The target is the phosphate-specific transport system accessory protein PhoU, from a bioreactor metagenome.

Target sequence: MTTDLRKIVTVMKASADLERIGDHAVSIAKSTIKVKGKKHDADIETAIAETALKVMDMVKEVLDAYVVLDAERAREIAARDTQIDAAAKNIYENCIEQMKQDPEIVLGGTNYMRISTYLERIGDYVTNISEWIIYLDSGEVVELNVHHKI

Starting binder: DDDDDELRDKLRELSKKGDDIEIILAITPDILRDGRDDDDGEEYERLIKRVEKRFKRRFEEIEEILRELLERDDDDKDD

A model of the two together, with the target as the first chain:
Amino acid sequence: MTTDLRKIVTVMKASADLERIGDHAVSIAKSTIKVKGKKHDADIETAIAETALKVMDMVKEVLDAYVVLDAERAREIAARDTQIDAAAKNIYENCIEQMKQDPEIVLGGTNYMRISTYLERIGDYVTNISEWIIYLDSGEVVELNVHHKI
Amino acid sequence: DDDDDELRDKLRELSKKGDDIEIILAITPDILRDGRDDDDGEEYERLIKRVEKRFKRRFEEIEEILRELLERDDDDKDD
């Protein structure tokens, strides 16, 4: 029996998306380290921590869904990206507001803004993986990314 | 079929490589919680570099396996 080229190519594409997720996760951690020794904002850091854990759950779940080719789960996981987009936008905007009020937060705050951008991008890459799961399951080509960017 | 089982096995290998990504994301709250001390930053940087190097090597290996599968599928078509 001949291996389906569609299956192999989509796994290659999903692997590339996962590598990009990994690169952005490393960037988040590096930016987080750069906040050490600078002035912190506890409310922004709480939002970052909560969002990072939500993104981590989405990455775990989309890979589990890929293993079993569960397209319905993939759509549900991709729909959670709206929450990540909103959280990232709020973090970004709150950083700007705190910078206006307290110049000492600027050095830490620029790293918070980078982190919010990287979290949003990981969410986007998770939706790409969800699209590959749906394509493998049904042959349907869908676009799950919405146009809500920071 | 046997091709579907092989694909499923490669997907499981890919999922295991995702564990390194989970490690990096999971330590973000810990770094934030440990406060302002620059001494801790060097230990976290070493951990992140070690995990990143392992993660990148694993993706190179996966890409080679997937390329081999594409070449094998091409040979089957010719026959």

All structures and binding effects here are computed, and none has been tested experimentally.

## Positions 31 and 48

Problem: In the reference, initially the starting binder, Ile31 touches target Thr32 and Ile33, and Ile48 touches target Ala29. What is the net effect of Ile31→Asn + Ile48→Trp on binding?

Solution: A large predicted loss, with no reliable pose. Either added polarity or added bulk could spoil these largely nonpolar contacts.

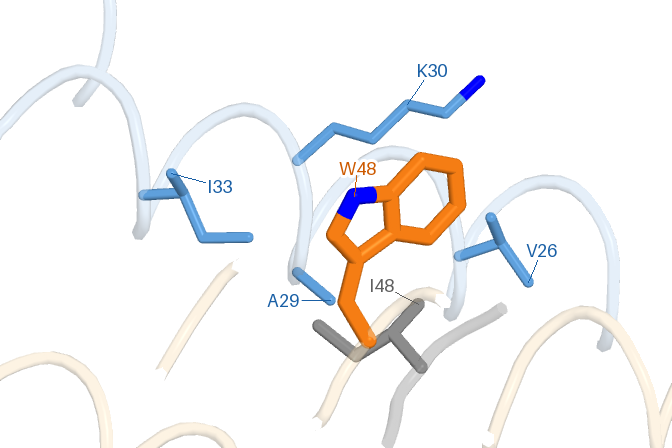
Binder Ile48→Trp near target Ala29 and Ile33, with the old side chain gray, the new one orange and target residues blue. In every panel, a dashed line is a polar contact in that particular model; the text counts only contacts that most of the models share.

## Positions 36 and 55

Problem: Binder Arg36 rests against target His40, and Phe55 covers target Gly22. Would Arg36→Tyr + Phe55→Ser make a stronger or weaker candidate?

Solution: Weaker, the prediction suggests, and its placement is uncertain. Serine may leave bare the glycine surface that the ring covers.

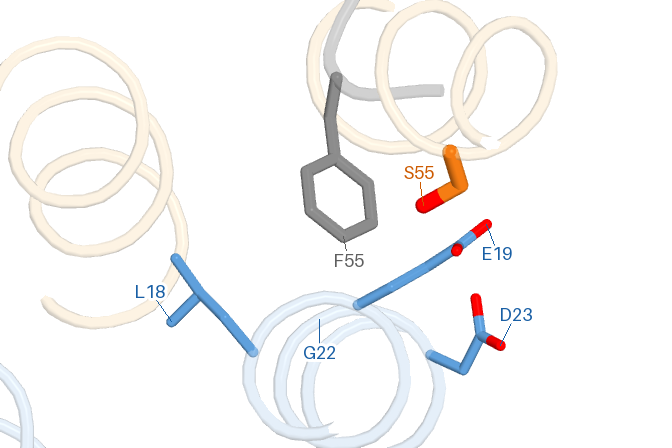
Binder Phe55→Ser, overlaid on the reference pose, near target Glu19 and Gly22.

## Positions 8, 14 and 22

Problem: Binder Arg8 hydrogen-bonds to the target's Val67 backbone, Leu14 meets its Ser15 and Leu18, and Glu22 its Met56 and Lys60. What does Arg8→Tyr + Leu14→Met + Glu22→Tyr do to affinity?

Solution: It sharply lowers predicted affinity. Without a dependable pose, the three effects cannot be separated.

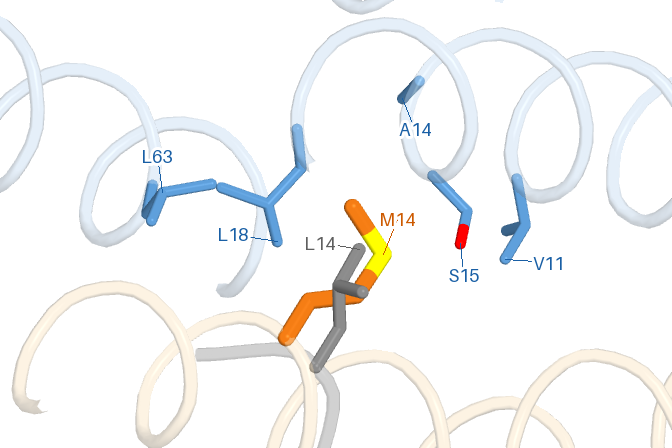
Binder Leu14→Met near target Ser15 and Leu18.

## Positions 1 and 7

Problem: Binder Asp1 grazes target Met1, while Leu7 contacts target Lys7 and Val11. How does binding change overall with Asp1→Tyr + Leu7→Met?

Solution: Hardly at all in the model, so the reference stays. Binder Met7 keeps leucine's partners, as suits a similar hydrophobe, and Tyr1 finds no lasting contact. Binder Asp40 gains a salt bridge to target Lys36, without evident benefit.

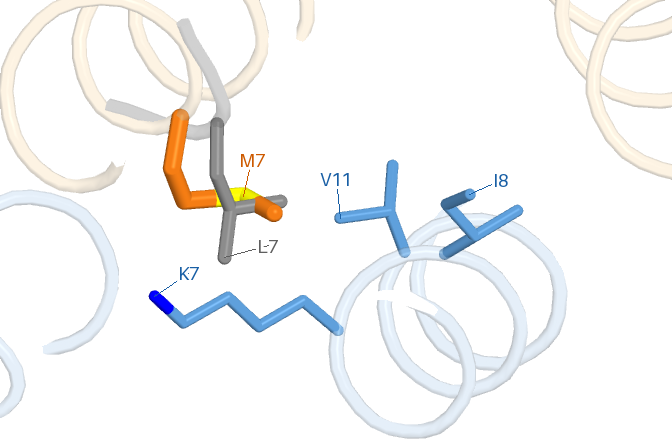
Binder Leu7→Met beside target Lys7 and Val11.

## Positions 21 and 25

Problem: Binder Ile21 sits against target Leu18, Ile21 and Gly22, and binder Leu25 against target Ala25 and Met56. Is Ile21→Phe + Leu25→Gln a stronger or weaker prospect?

Solution: Much weaker by prediction, with no convincing pose. This nonpolar stretch may demand a precise fit and resist burying glutamine's amide.

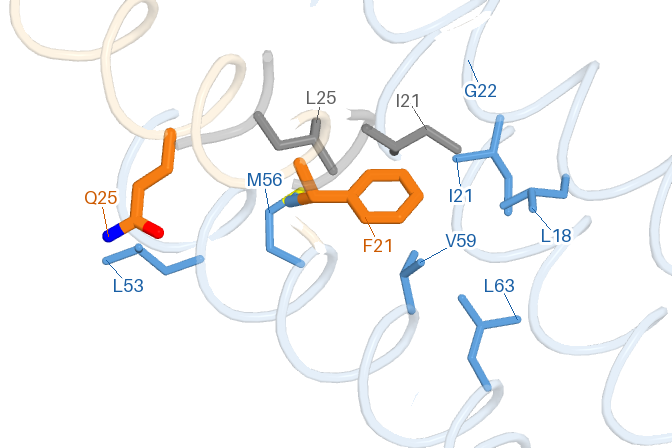
Binder Ile21→Phe + Leu25→Gln near target Leu18, Gly22 and Met56.

## Positions 37 and 48

Problem: Binder loop residue Asp37 brushes target Lys36, and Ile48 lies on target Ala29. How does Asp37→Glu + Ile48→Phe affect affinity?

Solution: Computed affinity drops steeply, and the pose is unresolved. The loop mutation is chemically mild, making the lost isoleucine the likelier cause.

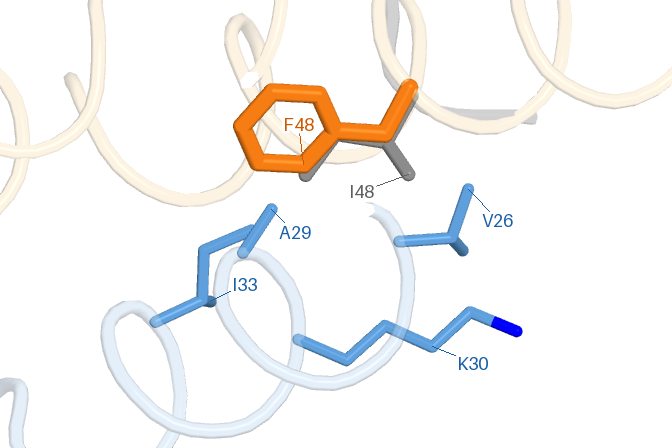
Binder Ile48→Phe near target Val26, Ala29 and Ile33.

## Positions 11 and 29

Problem: Binder Leu11 contacts target Val11, Tyr66 and Val67, while Pro29 meets target Ala49 and Leu53. What is the net effect of Leu11→Tyr + Pro29→Tyr?

Solution: A predicted loss in binding, without a trustworthy pose. Tyrosine might crowd leucine's hydrophobic niche, though either mutation could be responsible.

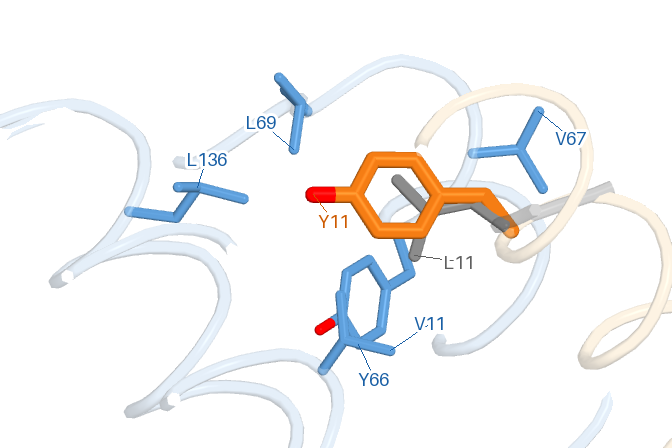
Binder Leu11→Tyr near target Val11, Tyr66 and Val67.

## Positions 36 and 48

Problem: Binder Arg36 leans on target His40, and Ile48 on target Ala29. Would Arg36→His + Ile48→Lys bind more strongly or more weakly?

Solution: Far more weakly, the model suggests, with no clear placement. Lysine brings charge to a nonpolar contact, which probably adds a cost for shedding water.

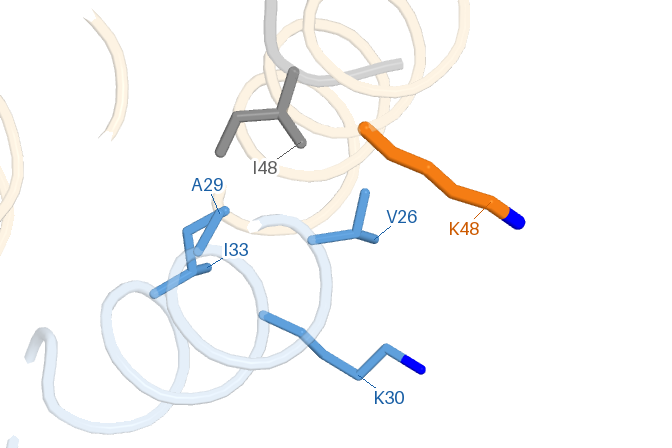
Binder Ile48→Lys near target Ala29 and Lys30.

## Positions 12, 29 and 69

Problem: Binder Arg12 has no regular partner, Pro29 touches target Ala49 and Leu53, and Leu69 just reaches target Ile8. What does Arg12→Leu + Pro29→Trp + Leu69→Val do to affinity?

Solution: It lowers expected affinity and leaves the pose in doubt. The contacts offer no clear explanation.

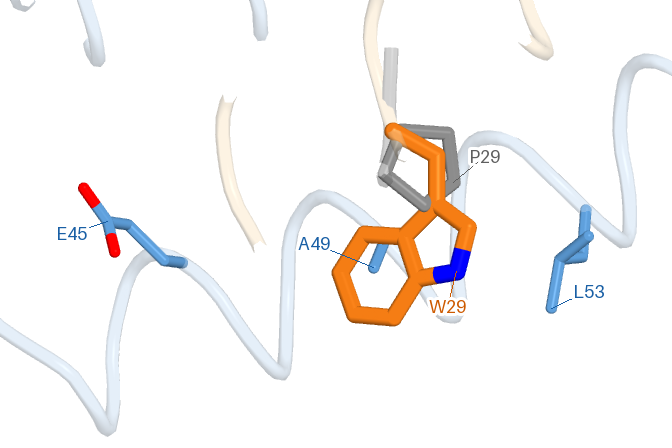
Binder Pro29→Trp near target Ala49 and Leu53.

## Positions 15, 24 and 48

Problem: Binder Ser15 skims target Leu63, Asp64 and Val67. Binder Ile24 contacts target Ala25 and Val26, and Ile48 target Ala29. What net change in binding follows Ser15→Asp + Ile24→Pro + Ile48→Ser?

Solution: A large computed loss, with no settled pose. Proline may disrupt the first helix, and aspartate may repel target Asp64. Large, small and charged replacements for binder Ile48 have all fared badly, suggesting its shape matters, although none is tested alone.

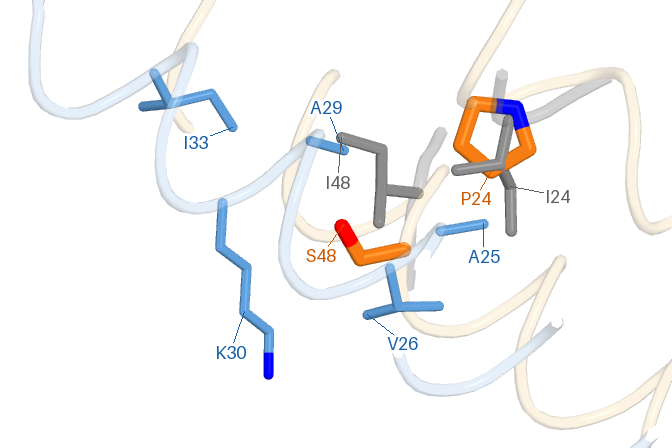
Binder Ile24→Pro + Ile48→Ser near target Ala25, Val26 and Ala29.

## Positions 29 and 59

Problem: Binder Pro29 adjoins target Ala49 and Leu53, and Phe59 spans target Ser15, Leu18 and Glu19. Is Pro29→Trp + Phe59→Asn a stronger or weaker candidate?

Solution: Neither; it is predicted to be roughly equivalent and is not kept. Binder Trp29 retains only target Ala49, and Asn59 only target Glu19. New hydrogen bonds, from binder Lys17 to target Ser15 and from the binder's Arg36 backbone to target Lys36, may compensate. Tryptophan can evidently fit here, at least in this pairing.

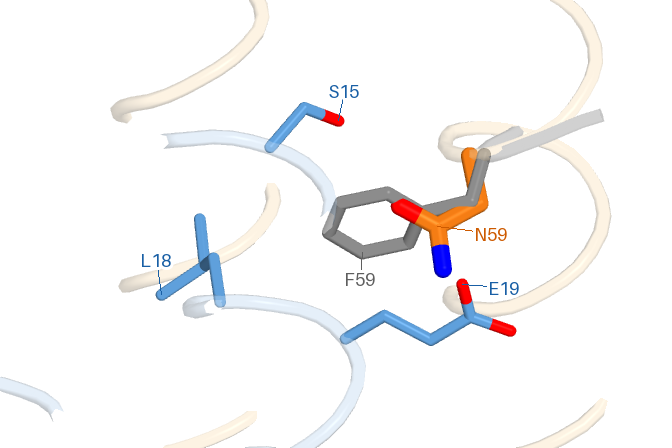
Binder Phe59→Asn beside target Ser15, Leu18 and Glu19.

## Position 37

Problem: Binder Asp37 makes only glancing contact with target Lys36. What does Asp37→Lys do to affinity?

Solution: It leaves modeled affinity about unchanged, and the reference stands. Binder Lys37 has no stable target partner, so this loop charge probably matters little.

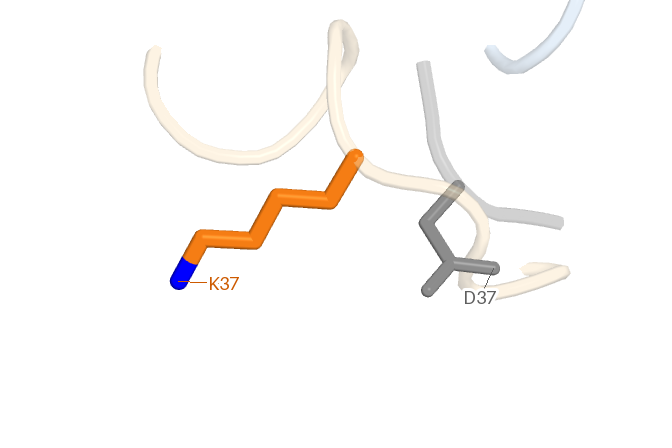
Binder Asp37→Lys, with no target residue close enough to draw.

## Positions 21, 31 and 37

Problem: Binder Ile21 meets the target's Leu18, Ile21 and Gly22, Ile31 its Thr32 and Ile33, and Asp37 faintly its Lys36. What is the net effect of Ile21→Leu + Ile31→Val + Asp37→Glu?

Solution: A large predicted loss in binding, with no credible pose. All three mutations are conservative, hinting that one or both isoleucine sites need an exact shape as well as hydrophobicity.

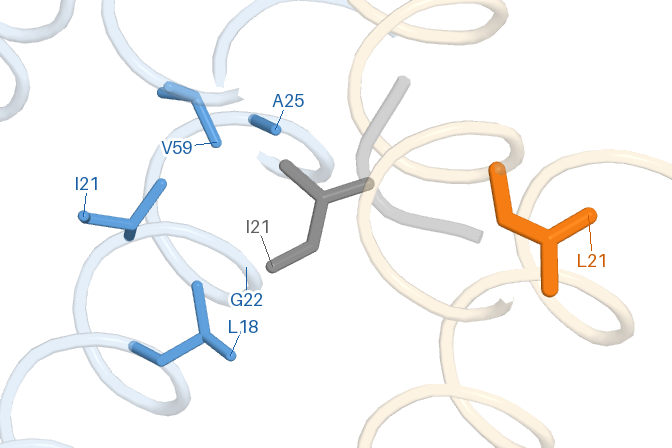
Binder Ile21→Leu, overlaid on the reference pose, near target Leu18, Ile21 and Gly22.

## Position 29

Problem: Binder Pro29, in the first helix, faces target Ala49 and Leu53. Would Pro29→Val make a stronger or weaker binder?

Solution: Stronger, by prediction, and it becomes the reference. Binder Val29 keeps both partners. Nearby, binder Thr28 trades target Ala52 for Thr32, Leu32 gains target Ala49, and the Arg36 backbone hydrogen-bonds to target Lys36. Valine restores the backbone NH that proline lacks, perhaps letting the helix seat better.

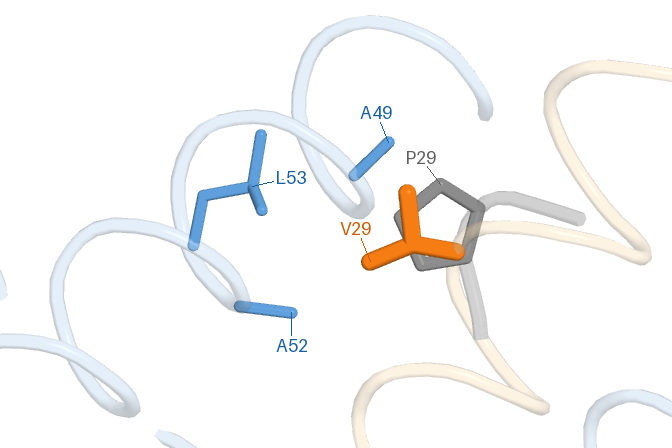
Binder Pro29→Val beside target Ala49 and Leu53.

## Positions 7 and 18

Problem: Binder Leu7 touches target Lys7 and Val11, while Gly18 scarcely reaches target Leu18 and Leu63. How does adding Leu7→Tyr + Gly18→Val affect affinity?

Solution: It raises predicted affinity, and both mutations join the reference. Binder Tyr7 keeps the same partners, while Val18 engages target Val59, Lys60 and Leu63, plausibly filling space that glycine leaves empty. Binder Arg36 also swaps its backbone hydrogen bond for a salt bridge to target Glu45. Neither mutation's share is isolated.

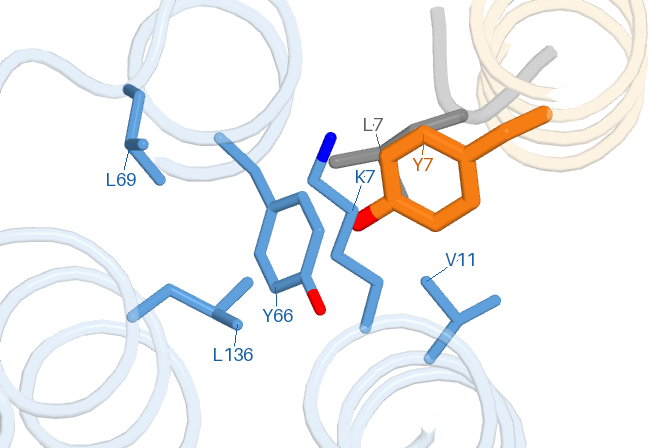
Binder Leu7→Tyr near target Lys7, Val11 and Tyr66.

## Positions 3, 10 and 59

Problem: In the current reference, binder Asp3 touches and hydrogen-bonds to target Thr3, Lys10 lacks a steady partner, and Phe59 contacts target Ser15, Ala16 and Glu19. What is the net effect of Asp3→Phe + Lys10→Ala + Phe59→Tyr?

Solution: A large predicted gain in binding, so all three are kept. Binder Phe3 lies against target Asp4 and Ile8, Ala10 reaches target Val11, and Tyr59 retains only target Glu19. Binder Leu14 gains target Tyr66, while Lys17 exchanges its hydrogen bond to target Ser15 for contact with Leu18 and a salt bridge to Glu19. Better nonpolar coverage and charge pairing may both contribute.

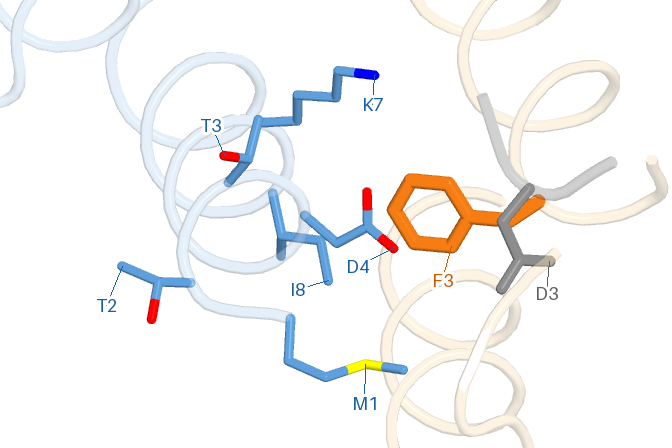
Binder Asp3→Phe near target Thr3, Asp4 and Ile8.

## The resulting design

The best design carries Asp3→Phe + Leu7→Tyr + Lys10→Ala + Gly18→Val + Pro29→Val + Phe59→Tyr. It is predicted to bind far better than the start, with a confidently modeled interface.

Final binder: DDFDDEYRDALRELSKKVDDIEIILAITVDILRDGRDDDDGEEYERLIKRVEKRFKRRYEEIEEILRELLERDDDDKDD

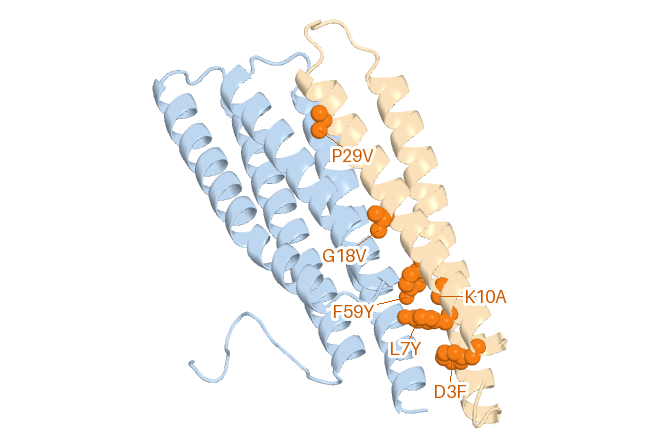
The final complex, with the target pale blue, the binder pale orange and mutated side chains as orange spheres.

## What PhoU wants from a binder

The predictions favor two helices covering a long, mostly nonpolar surface. On the binder's first helix, Leu11 and Leu14 meet target Tyr66, while Ile21, Ile24, Leu25 and Ile31 follow the target from Ile21 to Ile33. On the second, Ile48 covers target Ala29, Phe55 covers target Gly22, and Leu66, Leu69 and Leu70 gather around target Ile8. Binder Lys17 and Lys56 supply positive charge for target Glu19, with Lys56 also reaching Asp23.

Valine at binder position 29 is the only predicted gain isolated to one mutation. In combination, the models also favor aromatics at 3, 7 and 59, alanine at 10, and valine at 18 against the target's Val59 and Leu63.

They argue against replacing binder Ile21, Ile31 or Ile48, and against polar side chains or proline in the central packing, though that evidence comes from combined mutations with uncertain poses. Reversing the loop charge at binder position 37 brings no expected benefit.